The target is a 3'-5' exonuclease domain-containing protein from Salvia, possibly just one domain of it.

Target sequence: MTTTIFHIPCDSRVVRTTVTSVPSVARGWVHCIHRCGAYRRGRLVAGLGVQWVSGQAATLQLCVGSRCLIFQLHHADHCPDVLRGFLLDSNVILVALWDRGVAGMLMNSPHALQVGWLVDVRMAAHQLRGCDRGATMGQLAEEILGIHGMTKDEAVGCSDWEDEELTWEQVQYACHDVLLAYLMALELRFWPE

Starting nanobody, numbered sequentially rather than by an antibody scheme: QVQLVESGGGLVQAGGSLRLSCAASGRTFDIQAMAWFRRAPGKEREFVAAISWKSGNTYYTDSVKGRFTISRDHAKNTVSLQMNSLRPEDTAVYYCAADEEGGDPVGDDFSWGQGTRVTVSA

The predicted pose of the binder on its target:
């Protein structure tokens, strides 16, 4: 079980991304998020993503601001209780670009993870801004955020997410997915104040 | 918190070179990475290059790969950006940034320098 920290650039940001299969590292990551001002004010937005192999969740990604966690579910002995609580916390809005089956994959994984408040950002973009329901991540990033060149590499998406050591390309792919969901949610502001 | 001071900016003709430097002072033991960003007139600030402080791994935006080199000097707590084959499109204010452990992830969690201006004339 290992932990690696990457610094992933995206547009005008650099995201400190913790890749780990160690439960105590994931616990520490969540504790840091609990100390941030947005969480203490009673509403936190977090990007959520999952990478999978053969329909089984291999990694769980969370993004808040410039911090990303990639928790390697496939290699983790257990999921810490504080992370389970974070996913169910009524003060946390989980947002995803493509959420079809994500909740089911997490529940059916060996860790049996439940999510509470999950919003599909693509559908929110359609409802609030008239964006095409079939829009790609890159199209939505341009239309909502003004960020160009954010295309998904299919070969990376179809790579082996059960590898113990993820490549920089895999980490970037997973990080960008949840960062863009997070940023789009902040721009759309679809939750009540 | 870290204080960052950039130097090395100036006016240069296309095809020329400049070396930017950034000295970190203050609470430097928490630095996890250092980076260069730039802001061209009328544009948003964009990422240029970064270096992980411990590992020395480097990252570059596509438009500068092969022309720019980021490096670090642990003894002086400095990061440098060697800029070769400069183009008018590289004209911008260049900012040094440091990622520190313990910053608030939702706010602006980099420490920023004041910037140094680079002008590339045709």
């Amino acid at each position: 079980m290992t932990t690696t920290i990457f610094h992933i650039p995206c547009d005008s940001r650099v995201v400190r991304t913790t890749v780990t299969s160690v439960p105590s590292v994931a616990r520490g990551w969540v504790h840091c998020i609990h100390r941030c001002g947005a969480y203490r004010r009673g509403r936190l937005v977090a990007g959520l993503g999952v990478q999978w192999v053969s329909g089984q969740a291999a990694t769980l990604q969370l993004c808040v601001g410039s911090r990303c966690l990639i928790f390697q579910l496939h290699h983790a002995d257990h999921c810490p209780d504080v992370l389970r609580g974070f996913l169910l916390d009524s003060n946390v809005i989980l947002v995803a670009l493509w959420d079809r089956g994500v909740a089911g994959m997490l529940m059916n994984s060996p860790h049996a993870l439940q999510v509470g408040w999950l919003v599909d950002v693509r559908m929110a973009a359609h409802q609030l801004r008239g964006c095409d329901r079939g829009a790609t991540m890159g199209q939505l990033a341009e239309e909502i955020l003004g960020i160009h060149g954010m295309t998904k590499d299919e070969a990376v998406g179809c790579s082996d997410w059960e590898d113990e050591e993820l490549t920089w390309e895999q980490v970037q792919y997973a990080c960008h997915d949840v960062l863009l969901a997070y940023l789009m949610a902040l721009e759309l502001r679809f939750w009540p104040e | 918190q870290v204080q960052l001071v950039e130097s090395g900016g100036g006016l240069v003709q296309a095809g020329g070179s400049l070396r930017l430097s950034c000295a970190a002072s203050g609470r430097t033991f928490d630095i996890q990475a250092m980076a260069w960003f730039r802001r061209a007139p009328g544009k948003e600030r964009e990422f240029v290059a970064a270096i992980s402080w411990k590992s020395g791994n480097t990252y570059y935006t596509d438009s500068v790969k092969g022309r720019f080199t980021i490096s670090r000097d642990h003894a002086k707590n400095t990061v440098s950006l060697q800029m070769n084959s400069l183009r008018p499109e590289d004209t911008a204010v260049y900012y040094c940034a440091a990622d520190e452990e313990g910053g608030d992830p939702v706010g602006d969690d980099f420490s920023w320098g004041q910037g140094t201006r680079v002008t590339v004339s045709a």

Every structure and change in binding described here is a computer prediction, with nothing measured in the lab.

## Trial 1: Gln32Phe

How would Gln32Phe change the interaction with the target? It likely wouldn't, according to the prediction. In the binder's CDR1 loop, Gln32 only grazes target His7 and Arg16. Phenylalanine rests against Arg16, and the backbone of binder Glu100 gains a hydrogen bond to the same arginine. These additions bring no clear benefit, so the starting design remains the reference, the best design so far and the one each swap is made on.

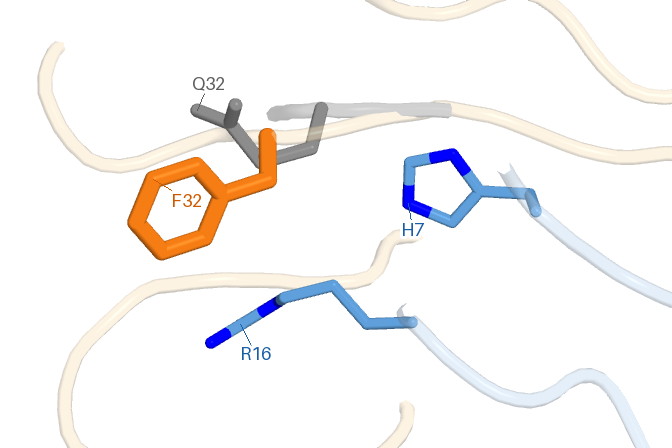
Gln32Phe, with the old side chain in gray, the new one in orange, and target His7 and Arg16 in blue. Throughout, dashed lines are the polar contacts of just the one model drawn; the text counts only contacts that most of the models share.

## Trial 2: Asp109Glu

What does Asp109Glu do to affinity? It has no discernible predicted effect. In CDR3, Asp109 hydrogen-bonds to target Ser66 and forms a salt bridge with target Arg67. Glutamate keeps the charge and both interactions, suggesting that there is room for its extra length. The reference stays.

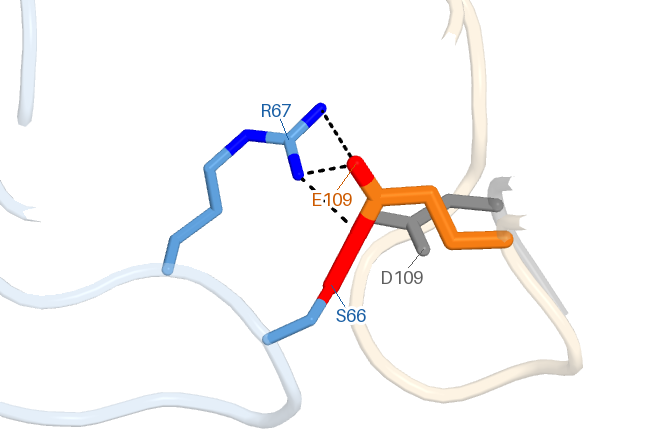
Asp109Glu beside target Ser66 and Arg67.

## Trial 3: Pro105Val

Does Pro105Val favor binding or disfavor it? It is predicted to disfavor it. Pro105 in CDR3 nestles against target Cys36 and Arg67, and its backbone hydrogen-bonds to that of target Ser66. With valine, the binder has no reliable placement, and the swap is dropped. Valine is also small and nonpolar, so what goes missing may be the way proline's ring shapes the loop.

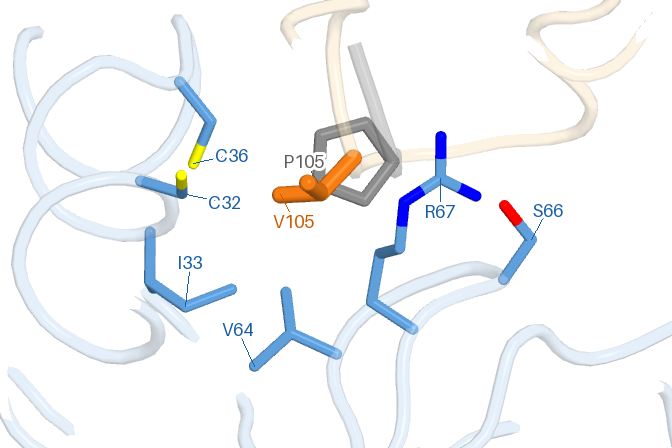
Pro105Val among target Cys32, Ile33, Cys36, Val64, Ser66 and Arg67.

## Trial 4: Four swaps in CDR3

On a budget that covers only better binders, does Asp99Glu with Asp104Val, Val106Asn and Asp109Thr qualify? It doesn't; predicted binding goes down. In the reference, binder Asp99 hydrogen-bonds to target His7, Asp104 brushes target Cys36 and Gly37, Val106 leans on target Ala38, and Asp109 engages target Ser66 and Arg67.

The variant cannot be placed with confidence and is set aside. Losing the charge beside Arg67 could matter, but no single swap can be blamed.

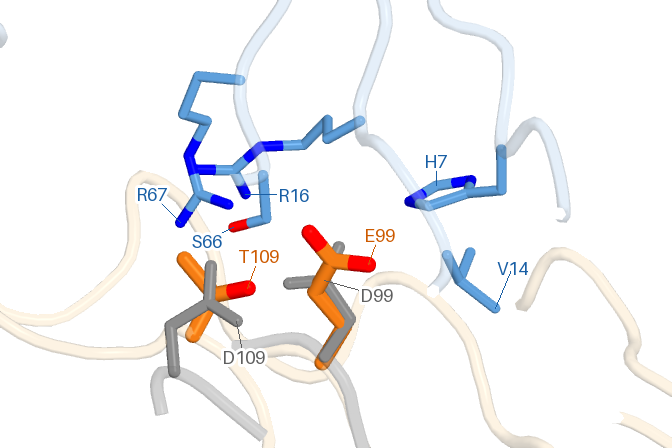
Asp109Thr and Asp99Glu laid onto the reference pose, with target His7, Val14, Arg16, Ser66 and Arg67.

## Trial 5: Asp99Trp

How would Asp99Trp alter the interaction? It would be expected to weaken it. A short acid that hydrogen-bonds to target His7 becomes a bulky aromatic, and no convincing complex emerges. Crowding and loss of the carboxylate are both plausible causes. Asp99 stays.

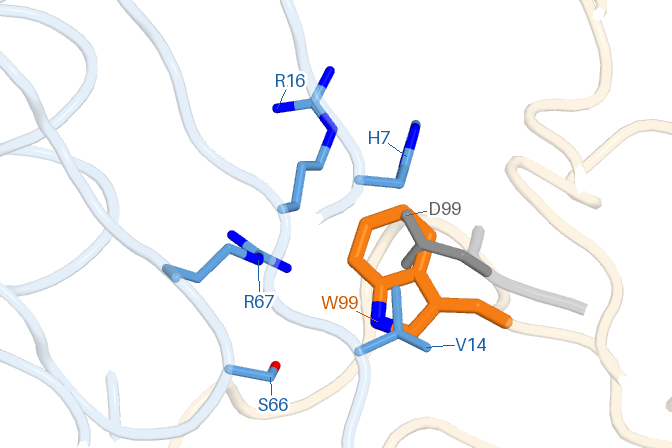
Asp99Trp with target His7, Val14, Arg16, Ser66 and Arg67.

## Trial 6: Pro105Tyr

What is the effect of Pro105Tyr on affinity? Predicted affinity decreases. Proline's compact fit against target Cys36 and Arg67 gives way to a binding mode too uncertain to read. Tyrosine may be an awkward shape for this spot, or may let the loop relax away from target Ser66. The reference is unchanged.

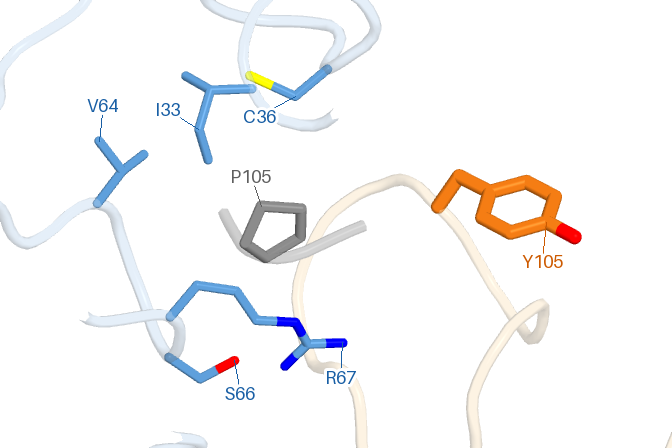
Pro105Tyr laid onto the reference pose, near target Ile33, Cys36, Val64, Ser66 and Arg67.

## Trial 7: Tyr59Pro

Does Tyr59Pro help binding or hinder it? It is predicted to help greatly. Tyr59 in CDR2 lies against target Trp168. Proline keeps that contact and also meets target Pro9. Elsewhere, binder Gln32 settles against target Arg16, Ser55 hydrogen-bonds to the backbone of target Ile5, and the backbone of binder Glu101 bonds to Arg16.

Proline rings sit well against aromatic faces, and the smaller residue may let the whole binder seat more closely. This variant becomes the reference.

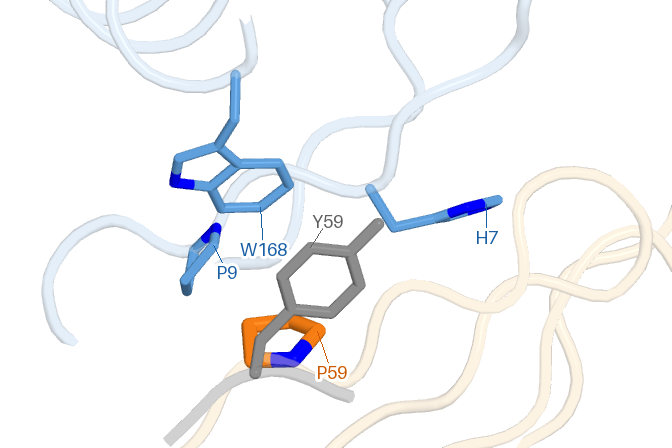
Tyr59Pro beside target His7, Pro9 and Trp168.

## Trial 8: Swaps in all three CDRs

If only improved binders are worth making, does Gln32Tyr with Ser52Gly, Glu101Ile and Asp108Glu make the cut? It doesn't; predicted binding falls sharply. In the reference, binder Gln32 touches target Arg16, Ser52 hydrogen-bonds to target His7, and Glu101 holds Arg16 through a salt bridge and a backbone hydrogen bond. Binder Asp108 has no consistent partner.

The variant has no dependable pose and is discarded. Removing the serine hydroxyl and the charge at 101 could both hurt, though their effects cannot be separated from the other swaps.

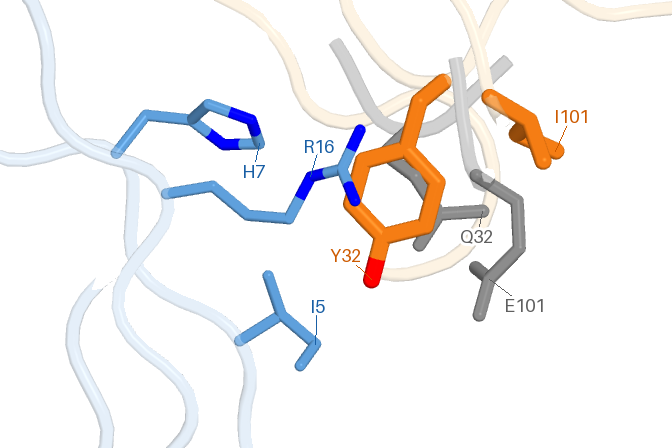
Gln32Tyr and Glu101Ile with target Ile5, His7 and Arg16.

## Trial 9: Gln32Ile and Glu100Arg

How would Gln32Ile and Glu100Arg together change the interaction? They would strengthen it, the prediction says. Ile32 keeps the contact with target Arg16 and adds target Ile5, a natural nonpolar partner. Glu100 only skims target Arg16 and Arg67, whereas Arg100 hydrogen-bonds to Arg16 through its backbone, so its positive charge need not be the reason.

Binder Phe47 also gains a backbone-to-backbone hydrogen bond with target Ser12, while binder Asp104 loses its bond to the backbone of target Gly37. Neither swap is tested alone, and both enter the reference.

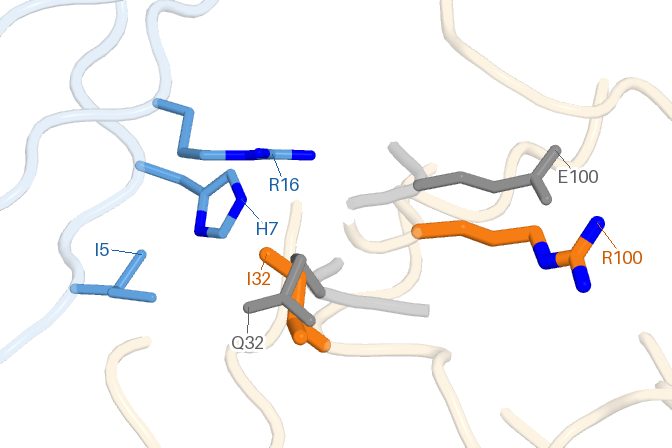
Gln32Ile and Glu100Arg with target Ile5, His7 and Arg16.

## Trial 10: Ala33His and Gly102Gln

What do Ala33His and Gly102Gln do to affinity? Computed affinity drops steeply. Ala33 in CDR1 sits against target His7, and the backbone of Gly102 in CDR3 hydrogen-bonds to target Arg67. Enlarging both leaves no trustworthy picture of the complex. Either site may be short of space, or the loop may need glycine's flexibility. Neither swap is kept.

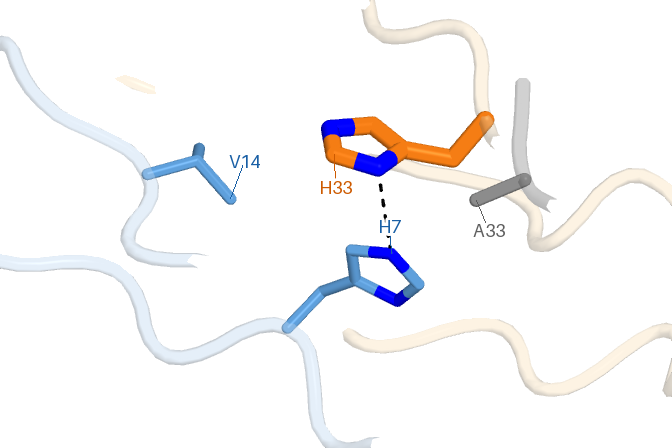
Ala33His beside target His7 and Val14.

## Trial 11: Ala33Ser and Ser52Arg

Do Ala33Ser and Ser52Arg favor binding or disfavor it? They strongly disfavor it in the prediction. Both original residues meet target His7, Ala33 by packing and Ser52 by a hydrogen bond. The variant's placement is uncertain, but a long cation may fit poorly here, and an added hydroxyl at 33 could contribute. The reference stands.

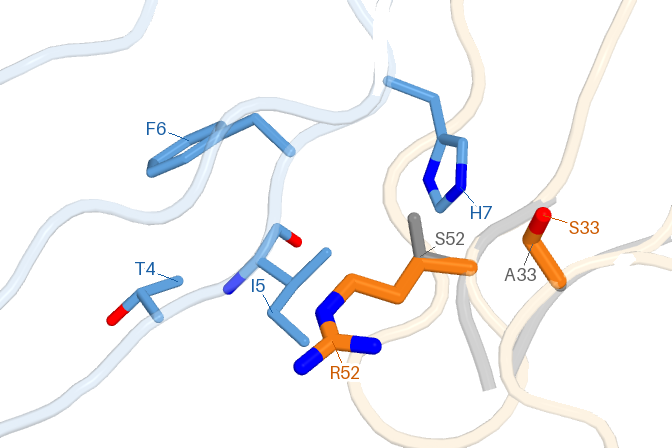
Ser52Arg and Ala33Ser laid onto the reference pose, with target Thr4, Ile5, Phe6 and His7.

## Trial 12: Ser52Lys

With funds only for gains in binding, does Ser52Lys qualify? No; predicted binding goes far down. Lysine replaces the small CDR2 side chain that bonds to target His7, and the binder no longer finds a reliable position. This lone swap supports the idea that a long, positive residue at 52 suits this target strand poorly. It is not carried forward.

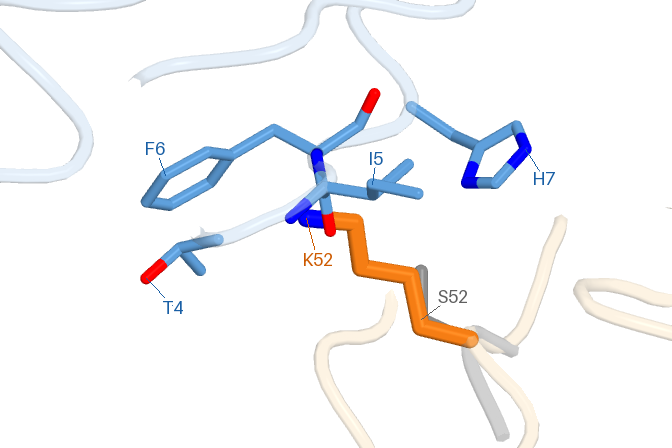
Ser52Lys laid onto the reference pose, with target Thr4, Ile5, Phe6 and His7.

## Trial 13: Pro105Thr

How would Pro105Thr affect the interaction? It is predicted to strengthen it. The binder shifts, trading proline's packing against target Ile33, Cys36 and Arg67 and its bonds to target Ser66 for a hydrogen bond from the Thr105 backbone to Arg67.

Binder Phe47 now reaches target Arg13, Thr61 bonds to the backbone of target Asp11, and Asp99 presses against target His7. Meanwhile, binder Ile32 leaves target Arg16, and binder Ala33 and Ser52 lose their hold on His7. Local contacts don't explain why threonine helps where valine and tyrosine hurt, although those were tried on an earlier design. This variant becomes the reference.

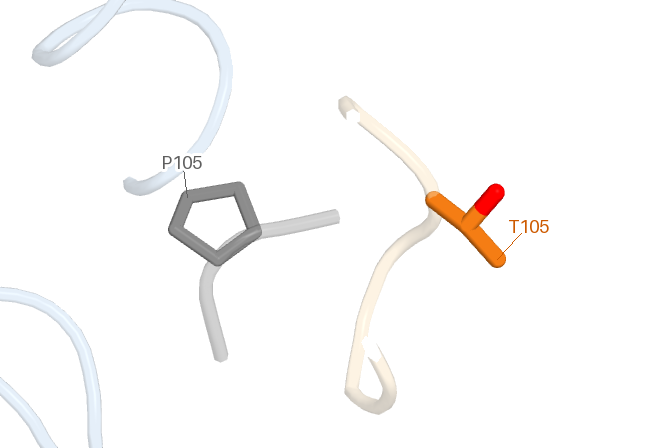
Pro105Thr with the old binder laid onto the new pose and no target residue close enough to draw.

## Trial 14: Asp99Asn

What effect does Asp99Asn have on affinity? Modelled affinity decreases greatly. Binder Asp99 now lies against target His7 and Arg16, with a hydrogen bond to the histidine and a salt bridge to the arginine. Asparagine is nearly the same shape but neutral, and it yields no credible pose. That points to the charge being important, and Asp99 is retained.

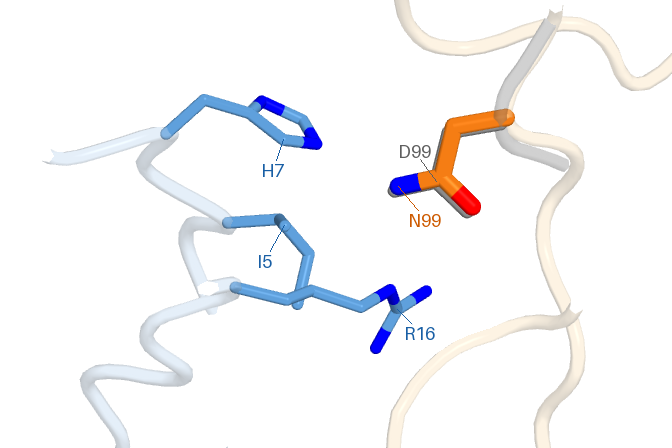
Asp99Asn laid onto the reference pose, near target Ile5, His7 and Arg16.

## Trial 15: Asp99Glu and Asp104Ser

Do Asp99Glu and Asp104Ser work for binding or against it? Heavily against it, by the prediction. Glu99 preserves aspartate's interactions with target His7 and Arg16, but the backbone of neighboring binder Arg100 loses its bond to Arg16. Asp104 has a salt bridge and a backbone hydrogen bond to target Arg35, while Ser104 makes no lasting contact.

The cost may come from releasing Arg35, from the longer acid nudging the loop, or from both. The reference keeps both aspartates.

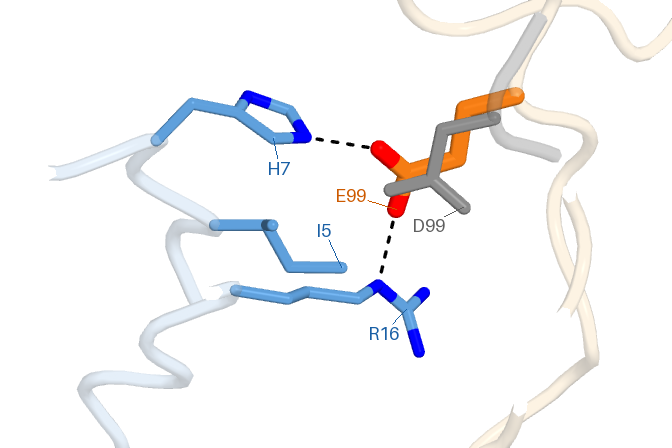
Asp99Glu with target Ile5, His7 and Arg16.

## Trial 16: Swaps in CDR2 and CDR3

If the budget stretches only to improvements, does Ser52Asn with Asn57Asp, Thr105Pro and Asp109Ser qualify? It does; predicted binding goes up. The pose shifts again. Ser52 has no stable partner in the reference, but Asn52 hydrogen-bonds to the backbone of target Ile5. Asn57 grazes target Phe6 and Trp168, while Asp57 makes no regular contact. Restored Pro105 regains target Ile33, Cys36 and Arg67, along with its backbone bonds to Ser66. Ser109 hydrogen-bonds to target Ser66, giving up aspartate's contact with Arg16 and salt bridge to Arg67.

Binder Ala33 and Pro59 now touch target His7, and the Gly102 backbone bonds to target Arg67 again. In exchange, binder Phe37 leaves target Val14, Thr61 releases target Asp11, and Asp99 stops packing against His7. The gain belongs to the four swaps as a group, and all are kept.

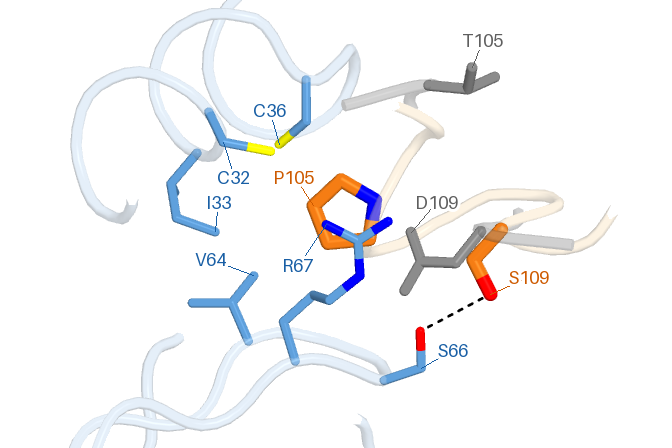
Thr105Pro and Asp109Ser, with the old binder laid onto the new pose, among target Cys32, Ile33, Cys36, Val64, Ser66 and Arg67.

## What this target wants

The best design comes from trial 16 and is predicted to bind far better than the start, with a confidently modelled interface. It carries Gln32Ile, Ser52Asn, Asn57Asp, Tyr59Pro, Glu100Arg and Asp109Ser.

Final sequence: QVQLVESGGGLVQAGGSLRLSCAASGRTFDIIAMAWFRRAPGKEREFVAAINWKSGDTPYTDSVKGRFTISRDHAKNTVSLQMNSLRPEDTAVYYCAADREGGDPVGDSFSWGQGTRVTVSA

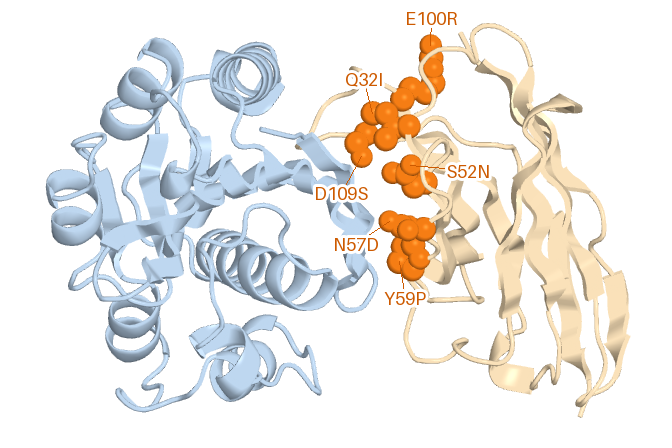
The final complex, with the target in pale blue, the binder in pale orange and side chains that differ from the start as orange spheres.

The predictions favor compact residues along the target strand bearing Ile5 and His7. Binder Pro59, against target His7, Pro9 and Trp168, has the clearest support, since it gives a large gain alone. Nonpolar Ile32, tiny Ala33 and neutral, polar Asn52 complete that side of the binder, though none is tested in isolation. Nearby, binder Phe47 covers target Pro9, Arg13 and Val14, and Phe110 also meets Val14. Neither aromatic is ever varied.

In CDR3, the predictions favor a short acid at 99 to pair with target His7 and Arg16, while the backbone at 100 and 102 bonds to target Arg16 and Arg67. Proline at 105 fits against the target helix at Ile33 and Cys36, though threonine works in a shifted pose. Position 109 accepts either acid, or serine alongside other swaps.

The binder changes to avoid are asparagine or tryptophan at 99, long positive residues at 52, and valine or tyrosine at 105. On the weaker evidence of combined swaps, the predictions also discourage enlarging Ala33 or Gly102, lengthening Asp99, and removing the acids at 101 or 104.